Q: The target is a RES domain-containing protein from Sphingomonadales, possibly just one domain of it: MIVWRLVKAGEHALDGAGALRFGGRYCSPGHRIVHFASEAGLAVLVQQRYLAEPAETCETPFDLGWTEIAAMAERVPDGLDRADTIASVDACAGAARSLLLAVRSAVLPEADVILMNADHPAAGTVPPLTVRPFRFAQCLHRPPMLGRYS

The starting binder is a nanobody: EVQLVESGGRLVRTGGSLRLSCAASGFIPRILDMGWFRQAPGKEREVVAAIKIDIPYTWHADFVKGRFTISRDNAKNTVYLQMNSLKPEDTAVYYCAATKESFSDDGDGETVYWGQGTQVTVSS

Predicted structure:
């Protein structure tokens, strides 16, 4: 499957070091979990949530990255609250049960968050990110609101 | 900006109890996670406990499980660490930390807000 990640320019590691130290949205500390999106648009929408400045004027350099992972994702059941989802992810990671978990996105329900266990035996087969430069200001430009249809 | 101030660190005897406080001020986004870390002399900083701001979820490292409890008071923007059954091995500077809730880009380059630390010393 193809998975997407929007990262700060040059930060292409897929080692889950941040989640190991601090946890993540869908995991506790102590697990090397990498969060991906199933679609590029979701990766952009999720990252916009964490911007310190308005997206239309944000010139922070990002890289939009993707990789193809030769694995199926284990689905986390719909309808779990986030605490129960975290418990499910932590248990899977601790048992090294699956390389990939899929959690339905609350932001864009047509897409998934894809969670990779970087400590899973199959993680070494995951290719590095293929990237292109990305700027929010370049993709979120709005047309003028008060020009006569300008 | 988030500003974090720890308090409550002091000298206590083995088996004693202590409560640390971390007051958060400034702009506090709803997407921050918070936690307690410690650093003993000559050792690396290690996570002790973590709490999520937007849901009732807490986490504790195995080496403190059953002895330490993280909690928060949202009305006061304050996170606590209740430390019971203290051991000499718990002697360290304790730091409060806040980070944006990680989704995809909080790896090695994430922004972490640290307090100045508070010294906890456990005597025999």
């Amino acid at each position: 499957m193809i998975v997407w990640r929007l990262v700060k320019a040059g930060e292409h590691a897929l080692d889950g070091a941040g989640a190991l130290r601090f946890g993540g949205r869908y995991c506790s500390p102590g697990h090397r979990i990498v969060h991906f999106a199933s679609e590029a648009g979701l990766a952009v929408l999720v990252q916009q949530r964490y911007l310190a400045e308005p997206a239309e004027t944000c010139e922070t350099p990002f890289d939009l990255g993707w990789t193809e992972i030769a694995a199926m994702a284990e689905r986390v059941p719909d309808g779990l609250d986030r605490a129960d989802t975290i418990a499910s992810v932590d248990a899977c990671a601790g048992a090294a049960r699956s390389l990939l978990l899929a959690v339905r996105s609350a932001v864009l329900p047509e897409a998934d968050v894809i969670l990779m266990n970087a400590d899973h035996p199959a993680a070494g087969t995951v290719p590095p990110l293929t990237v292109r430069p990305f700027r929010f200001a370049q993709c979120l430009h709005r047309p003028p609101m008060l020009g006569r249809y300008s | 900006e988030v500003q974090l101030v720890e308090s409550g660190g002091r000298l206590v005897r083995t088996g004693g109890s202590l409560r640390l406080s971390c007051a958060a001020s400034g702009f506090i986004p709803r997407i921050l996670d918070m936690g307690w870390f410690r650093q003993a002399p000559g050792k690396e900083r290690e996570v002790v406990a973590a709490i999520k701001i937007d849901i009732p979820y807490t986490w504790h490292a195995d080496f403190v499980k059953g002895r330490f409890t993280i909690s928060r008071d949202n009305a006061k923007n304050t996170v606590y660490l209740q430390m019971n059954s203290l051991k000499p091995e718990d002697t360290a500077v304790y730091y409060c930390a806040a980070t944006k809730e990680s989704f995809s880009d909080d790896g090695d380059g994430e922004t972490v807000y640290w307090g100045q630390g508070t010294q906890v010393t456990v005597s025999s």

How does it sit?

A: Structures and outcomes here are computed rather than measured, and may be mistaken. Numbering runs sequentially along each chain, not by an antibody scheme. The binder's CDR2 loop lies against target Ser28, Pro29 and the helix bearing Arg82, Ala83 and Ile86. CDR3 reaches target Arg5, Arg25, His35 and Val46. Binder Phe37, Thr99, Val112 and Trp114 gather around target Phe22.

Q: The first candidate edits the binder with I55Y and G109H. Ile55 rests against target Arg82, and Gly109 grazes target Lys8 and Glu11. What's the pair likely to do to binding?

A: Likely diminish it greatly. Tyr55 adds a hydrogen bond to target Ala83's backbone, but His109 finds no steady partner. The binder shifts, losing the contacts of its Ala50 and Trp114, perhaps to accommodate the added bulk.

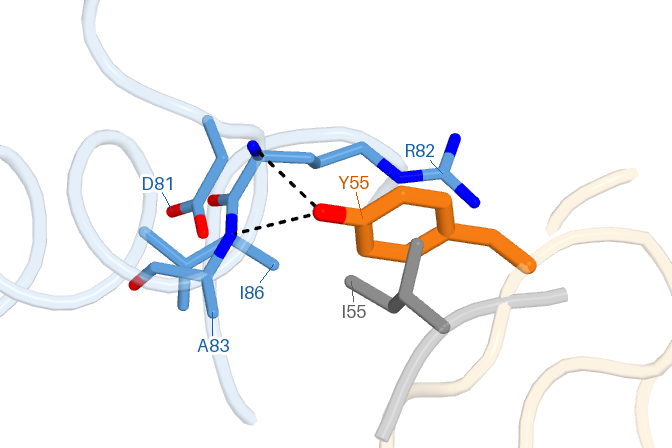
I55Y beside target Arg82, Ala83 and Ile86, with the old side chain gray, the new one orange and target residues blue. Here and below, any dashes link polar atoms that lie close in one sampled model; the text follows the consensus of the predictions, so the two can differ.

Q: Binder Lys100 brushes target Tyr50, while Ser104 hydrogen-bonds to target Arg5 and Leu6. In the model, do K100R and S104N tighten or loosen the complex?

A: Neither; the modelled complex is about as tight. Arg100 bonds to target Tyr50's backbone, while Asn104 keeps the Leu6 bond but loses the Arg5 one. Gain and loss may cancel.

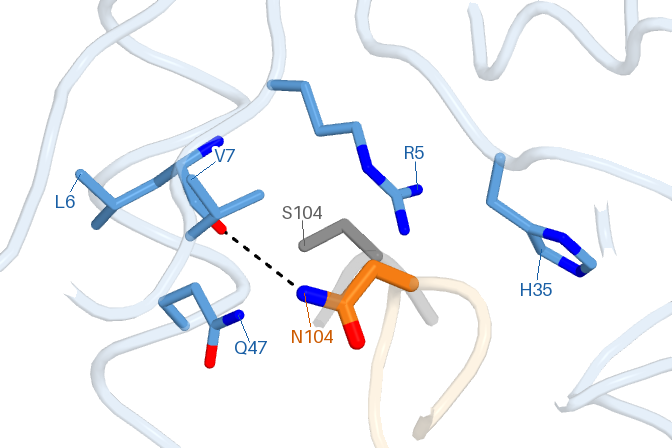
S104N beside target Arg5, Leu6 and His35.

Q: Back on the starting binder, Ser104 has those bonds and Asp108 has no stable contact. If we make S104T and D108Y, do we lose affinity?

A: No, predicted affinity is roughly kept. The binder shifts, Thr104 disengages and Tyr108 only skims target Lys8, suggesting the serine's bonds contribute little.

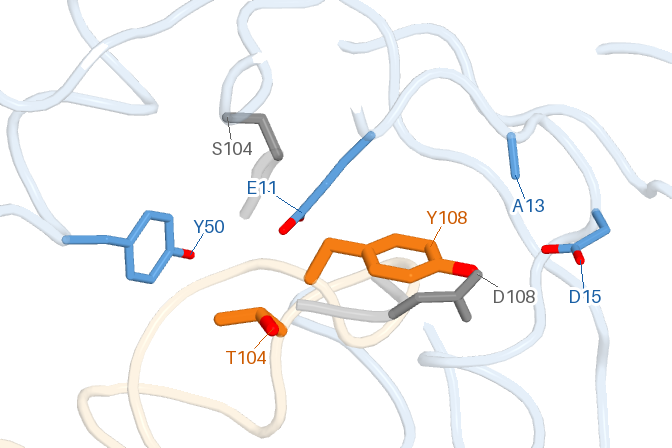
D108Y and S104T with target Glu11, Asp15 and Tyr50, the old binder overlaid on the new pose.

Q: Binder Tyr57 touches target Ser28, Ala83 and Ile86, Ser104 holds target Arg5 and Leu6, and Gly107 has no steady partner. In short, what is the expected effect of Y57H, S104Y and G107E?

A: They are expected to enhance binding, making this the best design so far. Tyr104 lies against target Arg5, Leu6, Ala43, Val46 and Gln47, and hydrogen-bonds to Ala43's backbone. Glu107 meets target Gly18 and Phe22 and forms a salt bridge with Arg21, while His57 retains only target Ile86. Filling the space around position 104 plausibly helps, though no edit is tested alone.

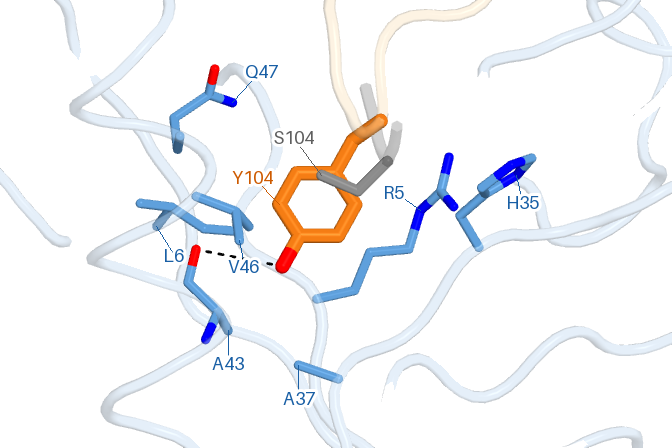
S104Y among target Arg5, Leu6, Ala43, Val46 and Gln47.

Q: With those carried forward, is the binder improved by L32F, D54S and I55A? Leu32 grazes target Gly24, Arg25 and Arg82, Asp54 pairs with Arg82, and Ile55 leans on target Arg82 and Ala83.

A: It appears not; predicted binding worsens sharply. The binder cannot be placed reliably, so there are no new contacts to read. Removing both charge pairing and packing at target Arg82 may be responsible.

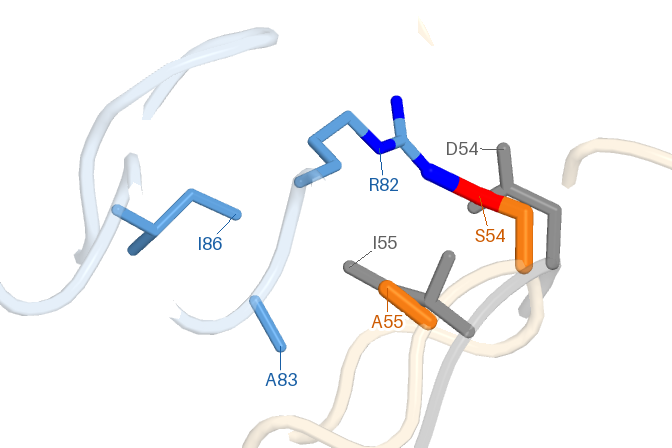
I55A and D54S beside target Arg82, Ala83 and Ile86.

Q: Binder Arg30 bonds to target Arg49's backbone and touches Tyr50; binder Glu110 pairs with target Lys8. What are R30I and E110V likely to do?

A: Likely nothing much, and they are not kept. Both positions let go of the target, but binder Glu101 gains a salt bridge with target Arg82, which may compensate.

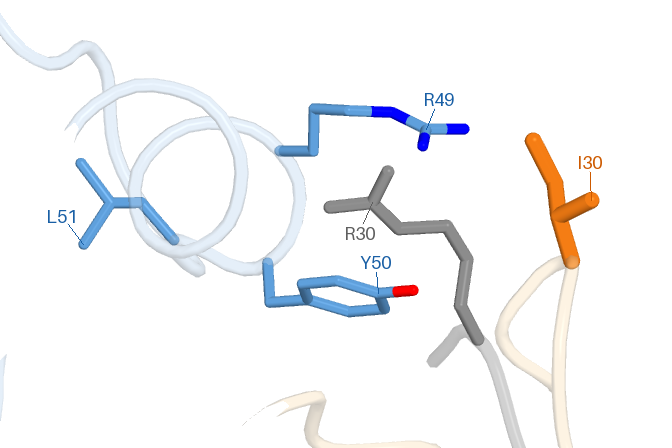
R30I beside target Arg49, Tyr50 and Leu51.

Q: Arg30 therefore keeps those contacts, and binder His57 rests on target Ile86. Do R30L and H57V tighten or loosen the modelled complex?

A: They loosen it in the model. Leu30 has no lasting contact, Val57 touches target Ala83 instead, and binder Glu107 loses its partners, although other polar contacts form. Since the previous candidate tolerates losing Arg30, H57V is the likelier cause.

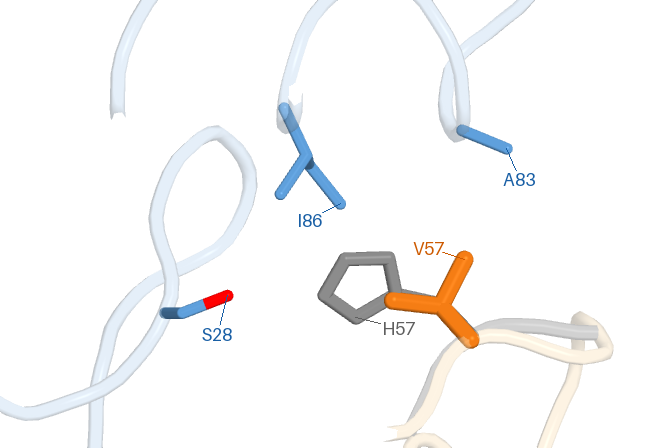
H57V beside target Ser28, Ala83 and Ile86.

Q: Binder Asp33 just reaches target Phe22, and Asp105 holds nothing steadily. Would D33Y and D105L cost us affinity?

A: Yes, predicted affinity falls. Both new side chains make only glancing contacts, while binder Tyr104 loses target Ala43, Val46 and Gln47. The edits may unseat that tyrosine indirectly.

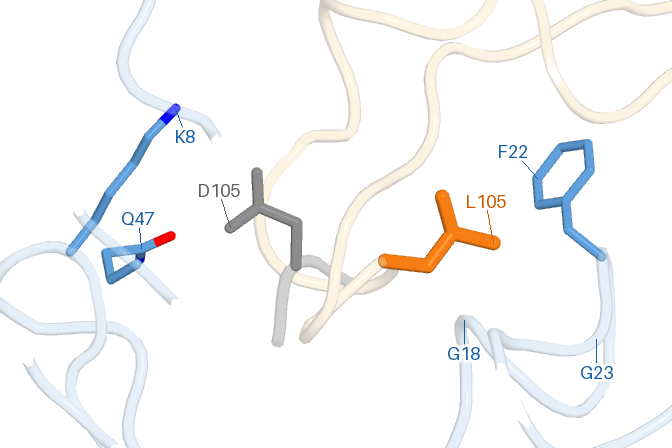
D105L with target Gly18, Phe22 and Gly23.

Q: Binder Lys52 bonds to the backbone of target Gly24 and Cys27, Trp59 covers target Ser28 and Pro29, and Ser102 brushes target Arg25 and Tyr50. What should I expect from K52N, W59A and S102W?

A: They are expected to diminish binding severely, and no trustworthy placement emerges. Stripping two CDR2 contact residues could explain that, as could crowding by the new tryptophan.

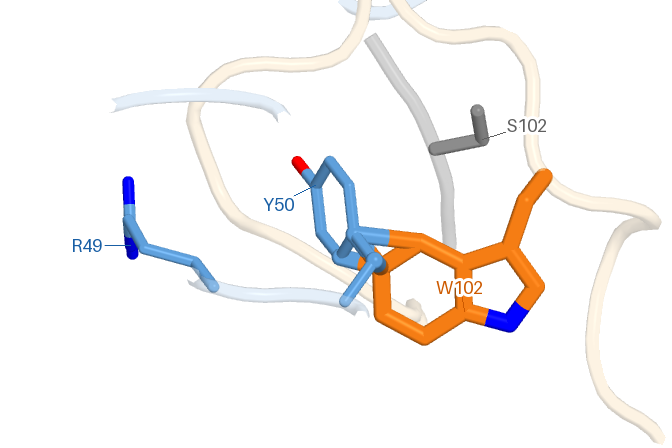
S102W beside target Arg49 and Tyr50.

Q: Is the binder improved by T99I and D108R? Thr99 touches target Phe22, and Asp108 sits near the similarly charged target Glu11.

A: It appears so in the predictions, and this becomes the best design so far. Ile99 stays on Phe22, while Arg108 settles against target Gly18, Phe22 and Gly24. Binder Glu107 gives up its earlier contacts, but Asp105 gains target Val34 and His35, and Asp106 pairs with target Arg5. Relieved repulsion and a more hydrophobic neighbour for Phe22 may both contribute.

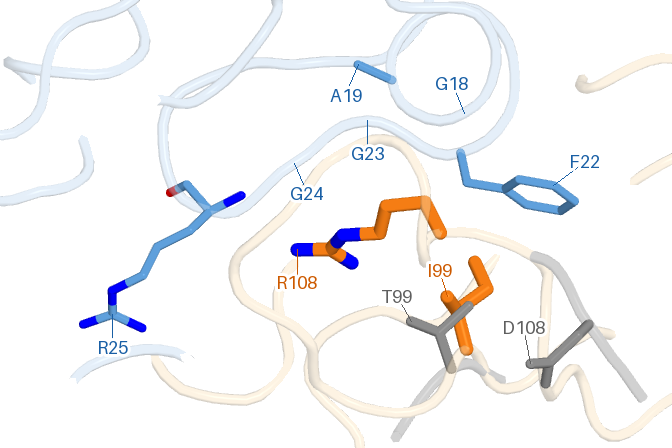
D108R and T99I with target Gly18, Phe22 and Gly24, the old binder overlaid on the new pose.

Q: In that design, Ile55 meets target Arg82 and Ala83, Asp105 engages target Arg5, Val34 and His35, and Glu110 pairs with target Lys8. What are I55V, D105P and E110I likely to do?

A: Likely very little, so they are left behind. Val55 keeps the same partners, Pro105 meets target Ala19, Gly24 and His35, and Ile110 meets target Gly18 and Phe22. New packing may offset the lost salt bridges.

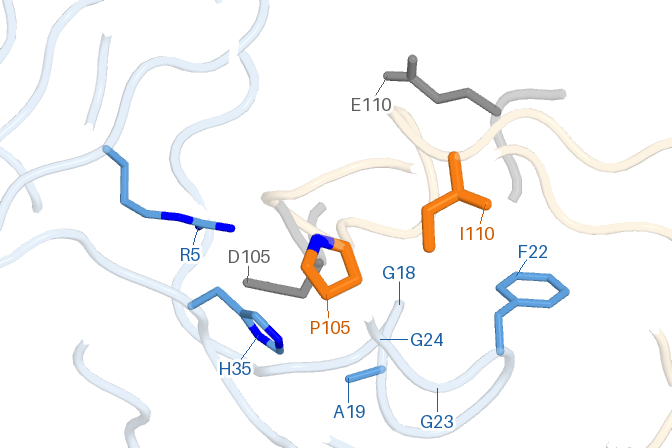
D105P and E110I with target Arg5, Gly18, Phe22 and His35.

Q: Ile55 sits as before, and binder Tyr104 nestles in its site, bonding to the backbone of target Leu6 and Ala43. Do I55E and Y104F tighten or loosen the complex?

A: They loosen the modelled complex greatly. Glu55 gains a salt bridge with target Arg82 but leaves Ala83, and binder His57 loses target Ile86. Phe104 still packs, without those bonds to Leu6 and Ala43. The missing hydroxyl or a disturbed CDR2 could be responsible.

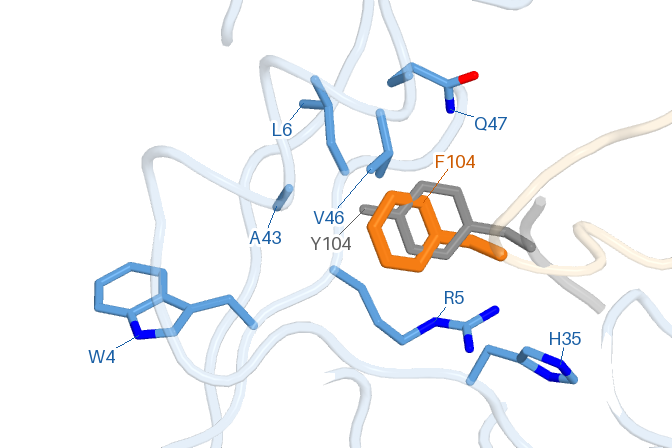
Y104F among target Arg5, Leu6, Ala43 and Val46.

Q: Binder Asp105 still engages target Arg5, Val34 and His35, while Gly109 grazes target Phe22. If we make D105E and G109F, do we lose affinity?

A: No, predicted affinity rises, and both edits join the best design so far. Glu105 keeps those partners, reaches target Gly16, Gly18 and Ala19, and adds a hydrogen bond to His35. Phe109 lies on target Ala17, Gly18 and Phe22. The longer acid and the flat ring probably suit this surface, which small side chains leave accessible.

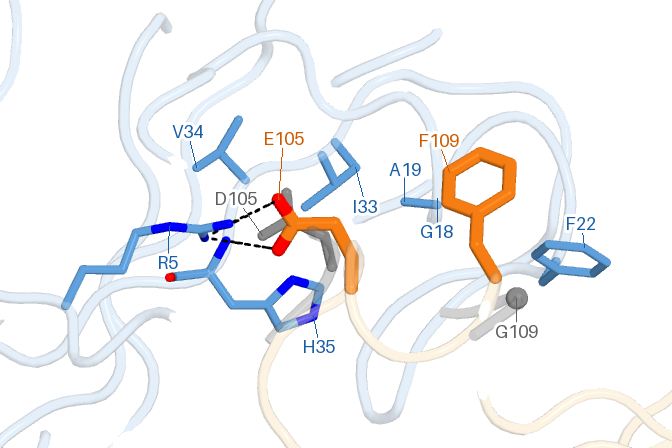
D105E and G109F with target Arg5, Gly18, Phe22 and His35.

Q: Binder Trp59 covers target Ser28 and Pro29 and bonds to Pro29's backbone; Tyr104 still bonds to target Leu6 and Ala43. Briefly, what is the expected effect of W59P and Y104F?

A: They are expected to diminish binding greatly. Both replacements still touch their sites, but those hydrogen bonds vanish. Packing alone seems insufficient, though proline may also distort CDR2.

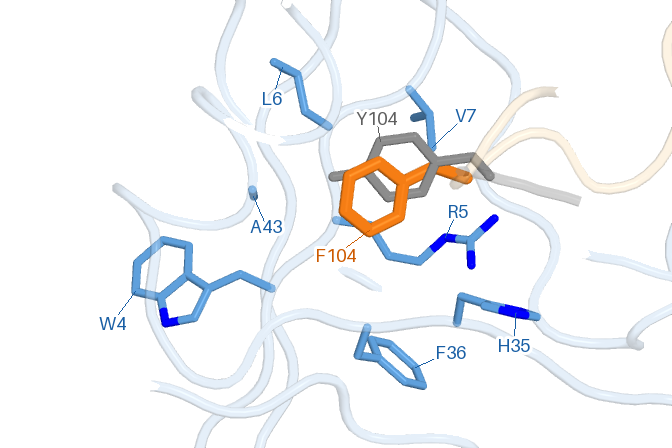
Y104F beside target Arg5, Leu6, His35 and Ala43.

Q: Is the binder improved by K52H and E105Y? Lys52 bonds to target Gly24 and Cys27, and Glu105 engages target Arg5, His35 and their surroundings.

A: It appears not; computed binding is far worse. His52 touches only target Ile86, and Tyr105 only target Gly23. Presumably the rings cannot reproduce the polar links of the flexible, charged side chains.

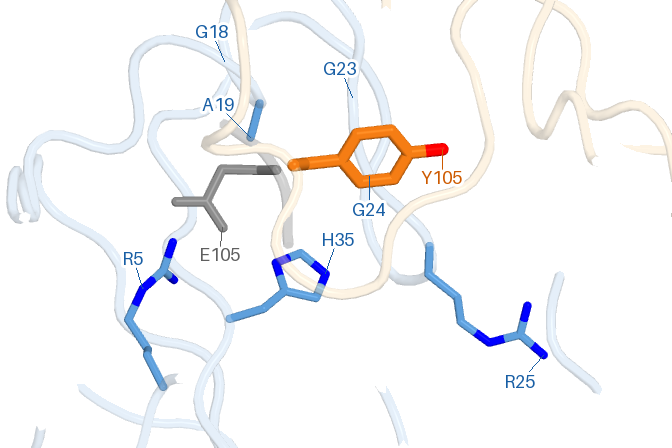
E105Y with target Arg5, Gly23 and His35.

Q: Which design is best overall?

A: The one carrying Y57H, T99I, S104Y, D105E, G107E, D108R and G109F. It is predicted to bind far better than the start, with a confidently modelled interface: EVQLVESGGRLVRTGGSLRLSCAASGFIPRILDMGWFRQAPGKEREVVAAIKIDIPHTWHADFVKGRFTISRDNAKNTVYLQMNSLKPEDTAVYYCAAIKESFYEDERFETVYWGQGTQVTVSS

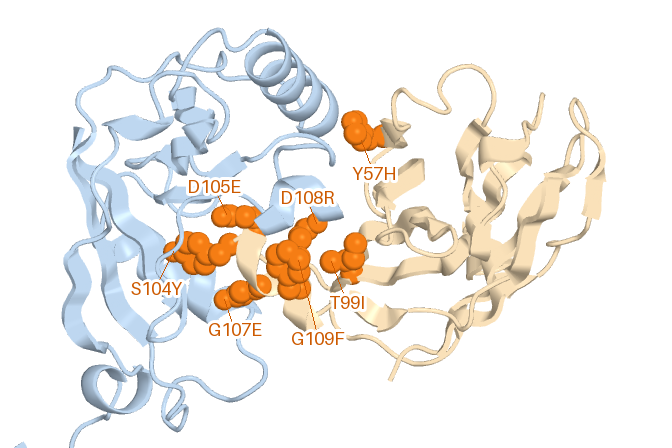
The whole final complex, with the target pale blue, the binder pale orange and side chains that differ from the start as orange spheres.

Q: So what does this target want from a binder?

A: The edits come in groups, so individual roles are inferred. In CDR3, the predictions favor a tyrosine at 104 that both packs and hydrogen-bonds near target Leu6 and Ala43, and a glutamate at 105 reaching target Arg5 and His35. Around target Phe22 they favor broad packing from binder Ile99, Arg108 and Phe109, alongside Phe37, Val112 and Trp114.

In CDR2, they favor keeping Lys52 for the target's backbone, Asp54 for target Arg82, a branched hydrophobic residue at 55, His57 against target Ile86 and Trp59 over target Pro29. Binder positions 30 and 110 look more forgiving. The predictions argue against stripping those CDR2 contacts, removing Tyr104's hydroxyl, or putting leucine or tyrosine at 105.